Biochemist: The surface in question is a patch of strands, loops and a stretch of helix on a Cupin 2 conserved barrel domain protein, and the binder is a nanobody. Numbering runs sequentially along each chain.

The target sequence is: MEREEFTQILAREGFKEVVTVTREPDGFLDAHTHPFEAKALILRGELQIKTGSAEQTYQAGQVFHLFADEPHSETYGPEGVAYLVGRK

The starting nanobody is: QVQLQESGGGLVQAGGSLRLSCAGSGRDSSFKDAAWFRQAPGKEREFVSSISIEGGAAVYRDSVKGRFTIARDNAANAVYLQMNSLKPEDTAVYYCAAFTERSTRTYWGQGTQVTVSS

Co-folded model of the target and the binder:
């Protein structure tokens, strides 16, 4: 998915907070929650998200989506990751 | 447009069980991920459980682990929440939420009331 299309989706769905997040190579963020729904387009690099026993890896052009307060952990690839995220 | 319909709520005594259902309908309604939330009067809505439709991995809020089970039926495009050993503190309106395969949009049901009497 292209950035312009994704940004239009975020606007249509009421994601008013939109930010770019960058994470360090080979980084890890242990299991946590946040009080907002998150929808993000990977711009470069790689992100693995683990929810319970499920793991999903996202590459540039892919979108991940998390429910508000959904527990998850994050692992970043050898080049880190940058993603554009909408929060609501 | 995708629509979610919850059912299975009701009044039950403490220690009892209920099974909630959430059925998705409409064009391109196949679930990718689904979740249950709940909201008690005067409290913020809180996450209860989620399931990834591919792989079937489930996540639970700590206070419901071992008592609640989320399950899927891909053929019926439905998700269930089996609630056992119910407590008065489980009293809330339960909401289904879902992400679909064809859209990044979040869909919400209208909620179903669960009341647990002591």
């Amino acid at each position: 998915m292209e950035r312009e299309e994704f940004t239009q989706i975020l606007a249509r769905e009421g994601f008013k907070e939109v930010v770019t997040v960058t994470r360090e190579p080979d980084g890890f963020l242990d299991a946590h929650t946040h009080p907002f729904e998150a929808k993000a387009l990977i711009l470069r690099g790689e992100l693995q998200i683990k929810t319970g026993s499920a793991e999903q890896t996202y590459q540039a052009g892919q979108v991940f989506h998390l429910f508000a307060d959904e527990p998850h952990s994050e692992t970043y690839g050898p080049e880190g990751v940058a993603y554009l995220v909408g929060r609501k | 447009q995708v629509q979610l319909q919850e059912s299975g709520g009701g009044l039950v005594q403490a220690g009892g069980s209920l099974r909630l259902s959430c059925a998705g309908s409409g064009r391109d309604s196949s679930f990718k991920d689904a979740a249950w939330f709940r909201q008690a009067p005067g409290k913020e809505r809180e996450f209860v459980s989620s399931i990834s439709i591919e792989g079937g991995a489930a996540v639970y809020r700590d206070s419901v682990k071992g008592r609640f089970t989320i399950a899927r039926d891909n053929a019926a495009n439905a998700v269930y929440l089996q609630m056992n050993s119910l407590k008065p503190e489980d009293t809330a309106v339960y909401y289904c939420a879902a992400f679909t395969e064809r859209s990044t949009r979040t869909y919400w049901g209208q909620g179903t009331q669960v009341t647990v009497s002591s």

Structural biologist: All structures and binding effects here are computed rather than measured, so they may be mistaken.

Biochemist: Is A57→L, in the nanobody's CDR2, bad news for binding?

Structural biologist: Yes, predicted binding falls. Neither this variant nor the start docks reliably, so contacts offer no explanation. The start remains the current lead.

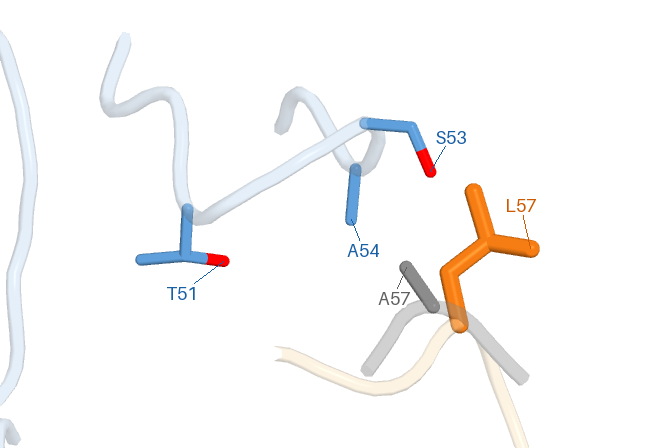
A57→L near target T51, S53 and A54, with the old side chain gray, the new one orange and target residues blue. The close-ups each come from a single predicted structure, whose polar contacts are dashed; the discussion ignores those that don't recur across predictions.

Biochemist: Is binding impaired by A97→V with F99→T, in CDR3?

Structural biologist: Yes, it is modelled as impaired, and both are dropped. They add a branched side chain and remove a ring, but the placement stays too uncertain to interpret.

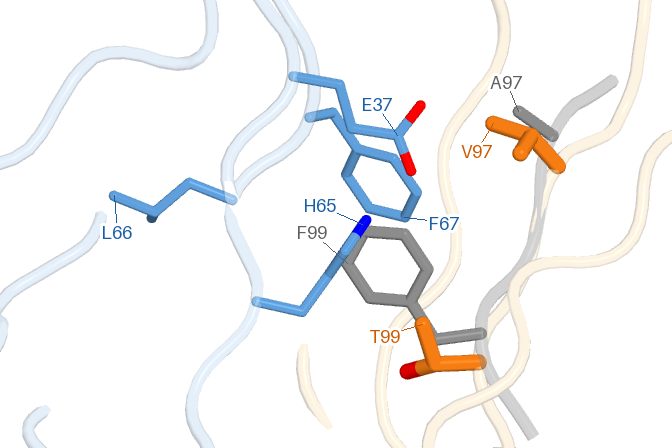
A97→V and F99→T near target E37, H65 and F67.

Biochemist: Do A34→W and A35→N in CDR1, plus F99→L, make a weaker or stronger partner?

Structural biologist: Weaker, the prediction suggests. Again there is no dependable interface to read, so the start stays.

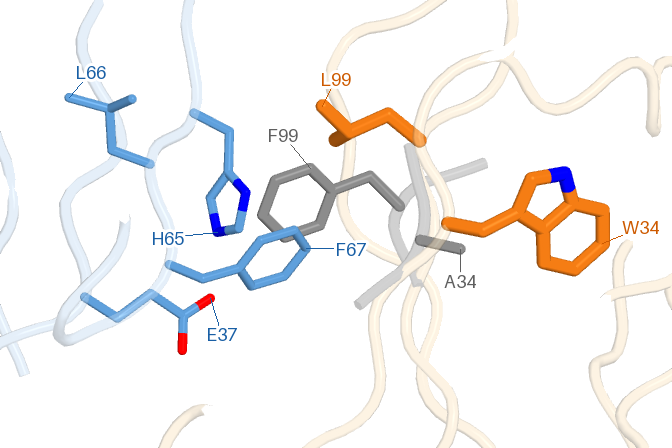
A34→W and F99→L near target E37, H65 and F67.

Biochemist: True or false: D33→R, in CDR1, would boost affinity.

Structural biologist: True, expected affinity rises, and this becomes the current lead. The nanobody now settles into place, with R33 hydrogen-bonding to the target's H65 backbone, resting against F67 and forming a salt bridge with E70. The aspartate's negative charge may be unwelcome so near that glutamate.

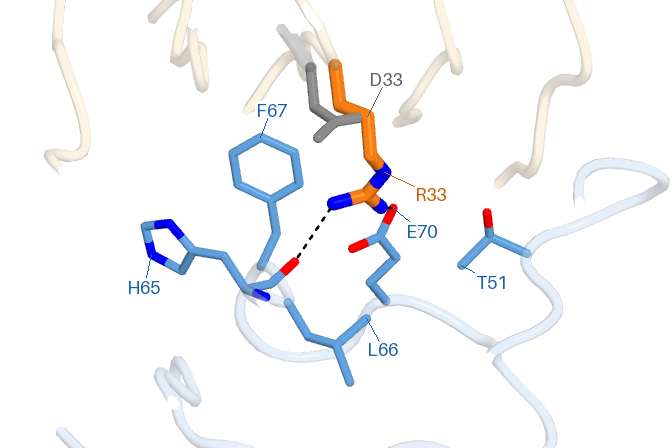
D33→R near target H65, F67 and E70.

Biochemist: Is R33→Y predicted to strengthen or weaken binding?

Structural biologist: To weaken it greatly, so R33 stays. The defined binding position is lost. Tyrosine cannot make the salt bridge, and its rigid ring may fit poorly where arginine can bend.

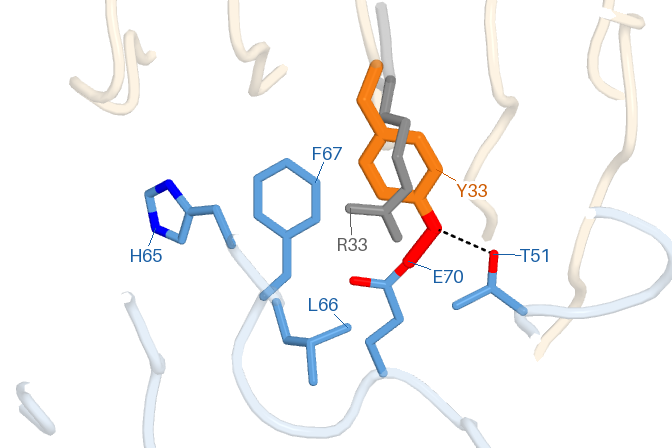
R33→Y near target H65, F67 and E70.

Biochemist: Is A34→F, with R102→S in CDR3, bad news?

Structural biologist: No, the prediction is very good news, and both are kept. Yet residue 34 only grazes target F67 either way, and residue 102 makes no lasting contact. The gains lie elsewhere: binder R33 adds a hydrogen bond to target H65, binder F99 meets target K39, and binder T104 meets target I9. The loops may sit better, though neither mutation can be credited alone.

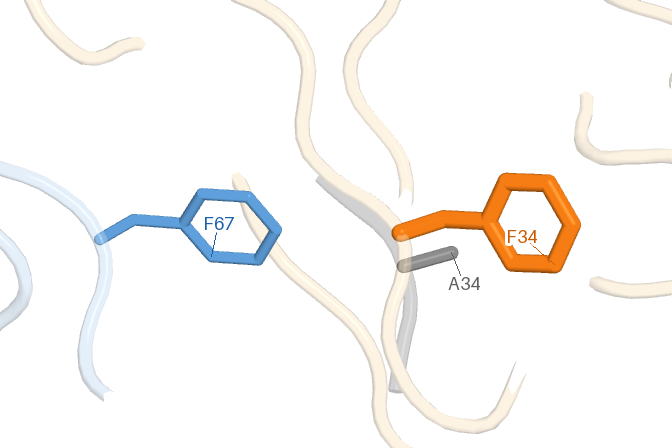
A34→F near target F67.

Biochemist: Is binding impaired by F34→Y with S50→T, in CDR2?

Structural biologist: Yes, severely in the model, so both are discarded. Y34 still only brushes target F67. T50 keeps serine's hydrogen bond to target E70 and adds packing against F67 and E70. The extra methyl might crowd that spot, but the contacts don't explain the drop.

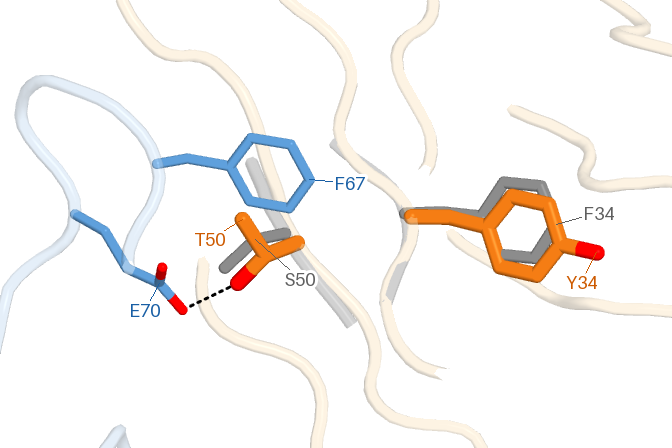
F34→Y and S50→T near target F67 and E70.

Biochemist: Do F34→I, A57→L and, in CDR3, T104→S make a weaker or stronger partner?

Structural biologist: Much weaker, as computed, and none is kept. Binder residue 34 stays marginal, while 57 shifts from target A54 to S53. S104 retains the backbone hydrogen bond to target K39 but trades I9 for V63. Binder R105 also comes near target R12, so repulsion between positive charges may contribute.

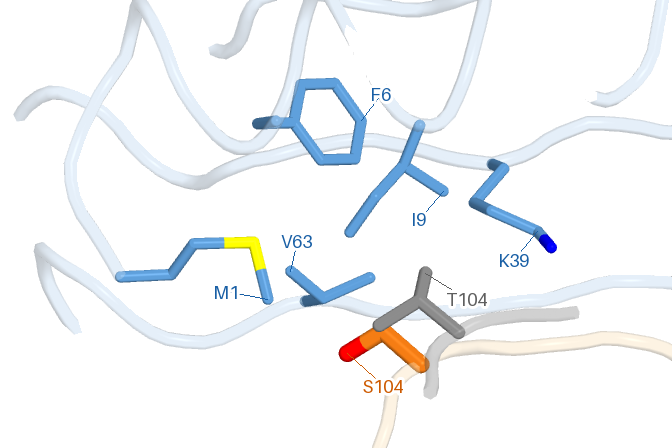
T104→S near target I9, K39 and V63.

Biochemist: True or false: S50→N with V59→L, both in CDR2, would boost affinity.

Structural biologist: False; predicted affinity falls sharply, and the variant has no reliable placement. In the current lead, which stands, S50 hydrogen-bonds to target E70 and V59 lies against target T51 and P71. Longer side chains may not fit one or both sites.

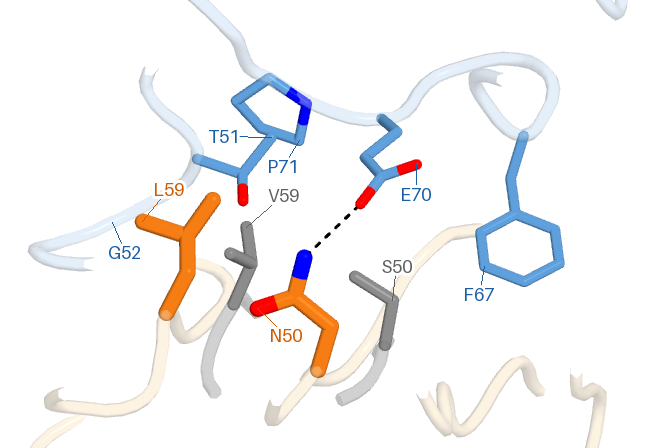
S50→N and V59→L near target T51, E70 and P71.

Biochemist: Are F99→H and S103→D, in CDR3, predicted to strengthen or weaken binding?

Structural biologist: To weaken it greatly, so neither stays. H99 hydrogen-bonds to target H65 and packs against F67 instead of K39, while residue 103 loses its faint touch on target I9. Binder T104 leaves I9 for closer contact with K39, R33 loses a hydrogen bond to target H65, and R105 stops packing against target E13. The new contacts apparently don't repay those losses.

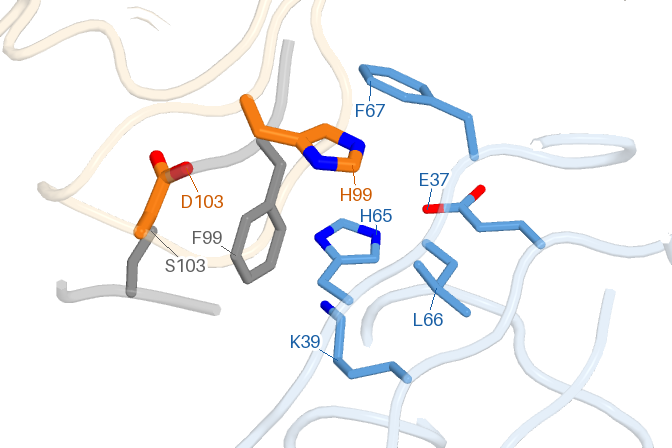
F99→H and S103→D near target K39, H65 and F67.

Biochemist: Is G55→L in CDR2, with T104→Y, bad news?

Structural biologist: No, predicted binding improves, and both join the current lead. L55 reaches target A54, where glycine has no stable contact. Y104 keeps the backbone hydrogen bond to target K39 and extends its packing from I9 to M1 and V63. More nonpolar surface is probably buried at both sites, though their shares can't be separated.

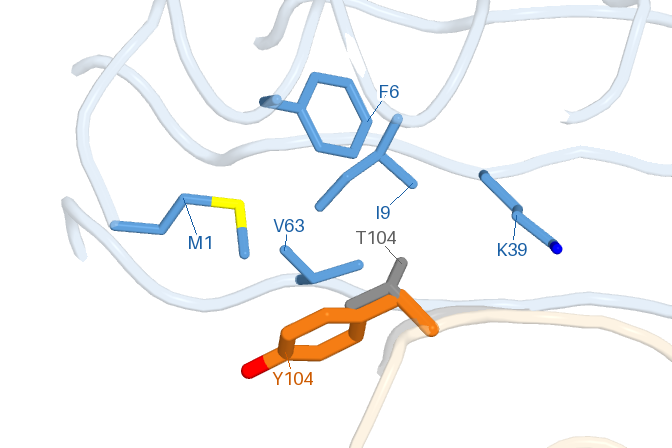
T104→Y near target M1, I9, K39 and V63.

Biochemist: Is binding impaired by L55→F with A57→S?

Structural biologist: No, it is modelled as preserved, and the current lead stands. F55 touches target Q56 as well as A54. S57 adds hydrogen bonds to the target backbone at T51, S53 and A54, and to the S53 side chain. Such bonds may merely replace ones made with water.

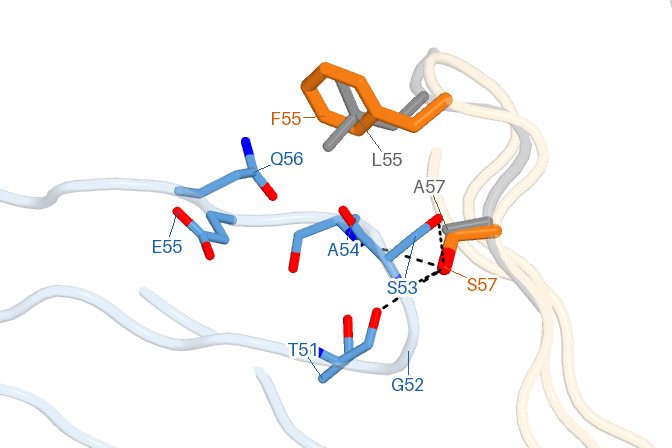
L55→F and A57→S near target T51, S53, A54 and Q56.

Biochemist: Do F99→L and Y104→T make a weaker or stronger partner?

Structural biologist: Far weaker, by prediction, and both are rejected. They remove the rings lying against target K39 and H65 and against M1, I9 and V63, and the docking becomes uncertain. CDR3 may depend on that broad packing.

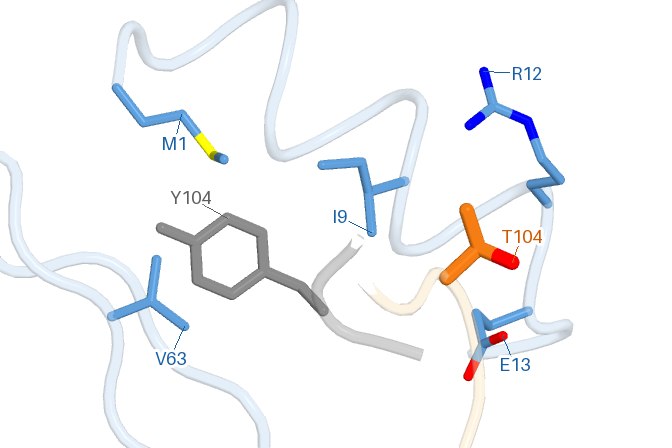
Y104→T, laid onto the earlier design's pose, near target M1, I9 and V63.

Biochemist: True or false: F99→Q with Y104→E would boost affinity.

Structural biologist: False; expected affinity drops steeply, so neither is kept. Q99 hydrogen-bonds to target H65 but leaves K39 for F67. E104 forms a salt bridge with target R12, yet sits near the negative E13 and gives up M1 and V63. Binder R33 and T106 also lose hydrogen bonds to target H65 and E13, respectively. A charge seems ill suited to this largely greasy patch.

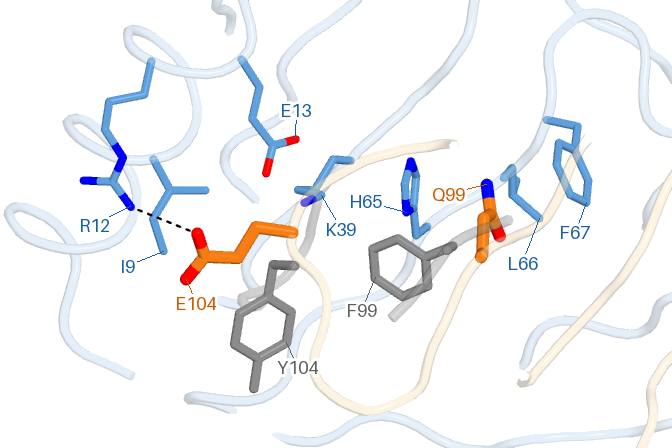
F99→Q and Y104→E near target R12, E13, K39 and H65.

Biochemist: Is R33→T predicted to strengthen or weaken binding?

Structural biologist: Neither; predicted binding stays about the same, and R33 is retained. Threonine only skims target H65 and F67, losing the hydrogen bonds and the salt bridge to E70. Those look dispensable in this background, so arginine's earlier benefit may partly reflect removing aspartate.

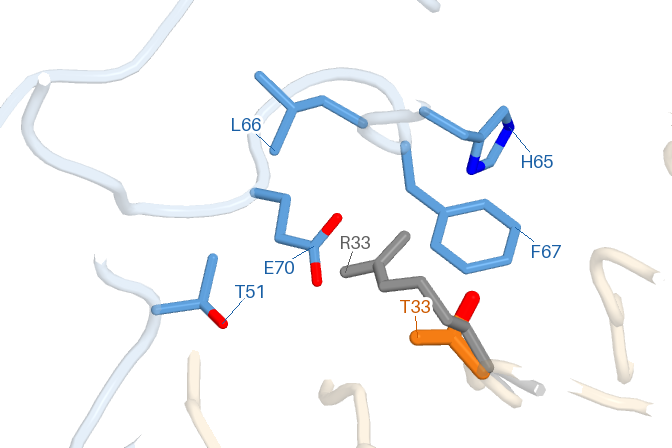
R33→T near target H65, F67 and E70.

Biochemist: Is F34→V with Y104→F bad news?

Structural biologist: No, the prediction is neither good nor bad, and the current lead is unchanged. Residue 34 still only grazes target F67. F104 keeps the packing against target M1, I9 and V63 and the backbone bond to K39, suggesting that tyrosine's hydroxyl adds little.

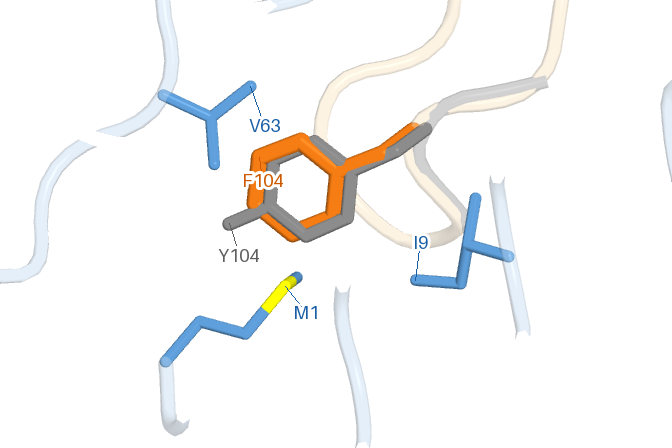
Y104→F near target M1, I9 and V63.

Biochemist: Is binding impaired by R33→Y, A97→S and Y104→F together?

Structural biologist: Yes, heavily in the model, and all are dropped. No dependable arrangement remains. Y33 is the main suspect, since it does similar damage alone, though a polar serine where binder A97 meets target F67 could contribute.

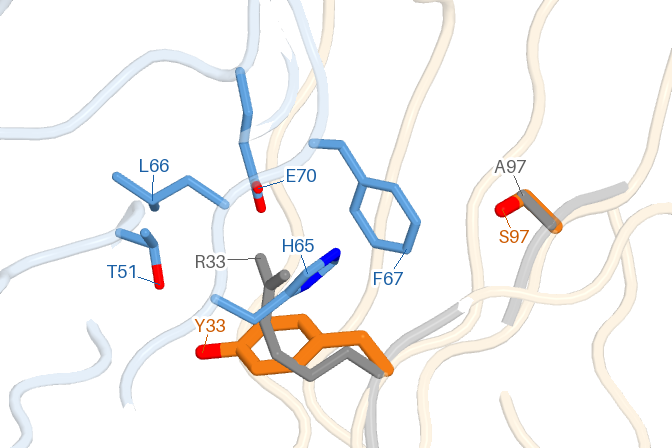
R33→Y and A97→S, laid onto the earlier design's pose, near target H65, F67 and E70.

Biochemist: Do F31→L in CDR1, S52→N in CDR2 and F99→Y make a weaker or stronger partner?

Structural biologist: Stronger, the prediction suggests, and all are kept. Binder residue 31 has no lasting contact either way, and N52 just brushes target Q56. Y99 stays against target H65 but leaves K39, to which binder T106 also loses a hydrogen bond. These contacts don't explain the gain.

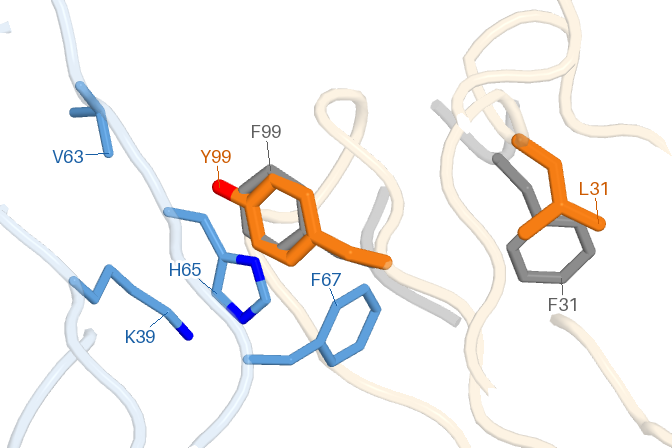
F31→L and F99→Y with target K39, V63, H65 and F67.

Biochemist: True or false: S50→K with R105→A, in CDR3, would boost affinity.

Structural biologist: False; computed affinity plunges, the placement becomes unreliable, and neither is kept. Alanine cannot replace R105's packing and salt bridge with target E13. Lysine complements target E70 in charge, but may be too long for the space serine occupies.

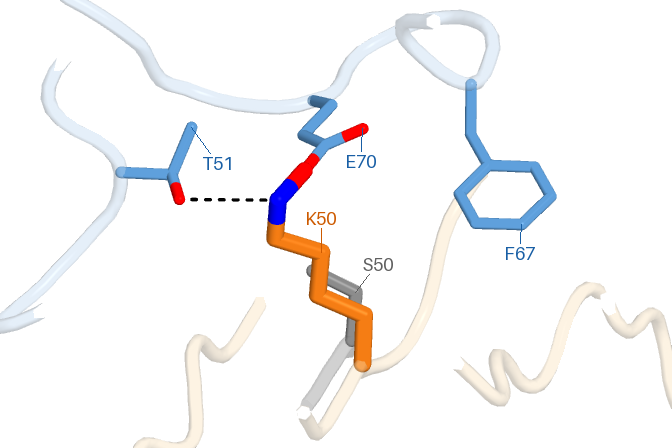
S50→K near target T51, F67 and E70.

Biochemist: Which design is best overall?

Structural biologist: The current lead, which is predicted to bind far better than the start, with a confidently modelled interface. It carries F31→L, D33→R, A34→F, S52→N, G55→L, F99→Y, R102→S and T104→Y.

Its sequence is: QVQLQESGGGLVQAGGSLRLSCAGSGRDSSLKRFAWFRQAPGKEREFVSSINIELGAAVYRDSVKGRFTIARDNAANAVYLQMNSLKPEDTAVYYCAAYTESSYRTYWGQGTQVTVSS

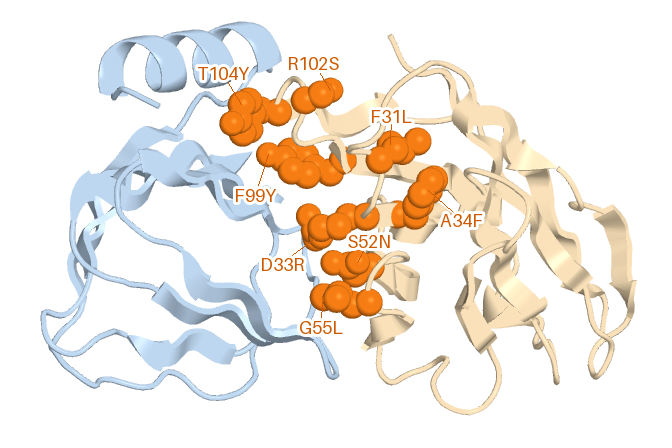
The whole final complex, with the target pale blue, the binder pale orange and side chains that differ from the start as orange spheres.

Biochemist: What does this target want from a binder?

Structural biologist: In CDR3, the predictions favor tyrosine or phenylalanine at 104, covering target M1, I9 and V63, and at 99, against target H65. Alongside them, binder R105 pairs with target E13, and binder T106 hydrogen-bonds to target E37 and H65.

Near target E70, they favor a small serine at binder position 50 and arginine at 33, although threonine serves at 33 once the interface is established. Nonpolar side chains supply the rest: binder A35 and F37 against target F67, binder F47 and V59 around target P71, and binder L55 and A57 against target A54.

They disfavor aspartate or tyrosine at 33. Less certainly, because these mutations come with others, they argue against enlarging residue 50, replacing the six-membered ring at 99, or putting an acid at 104. Extra hydrogen bonds or salt bridges don't ensure better predicted binding, especially when they cost nonpolar packing.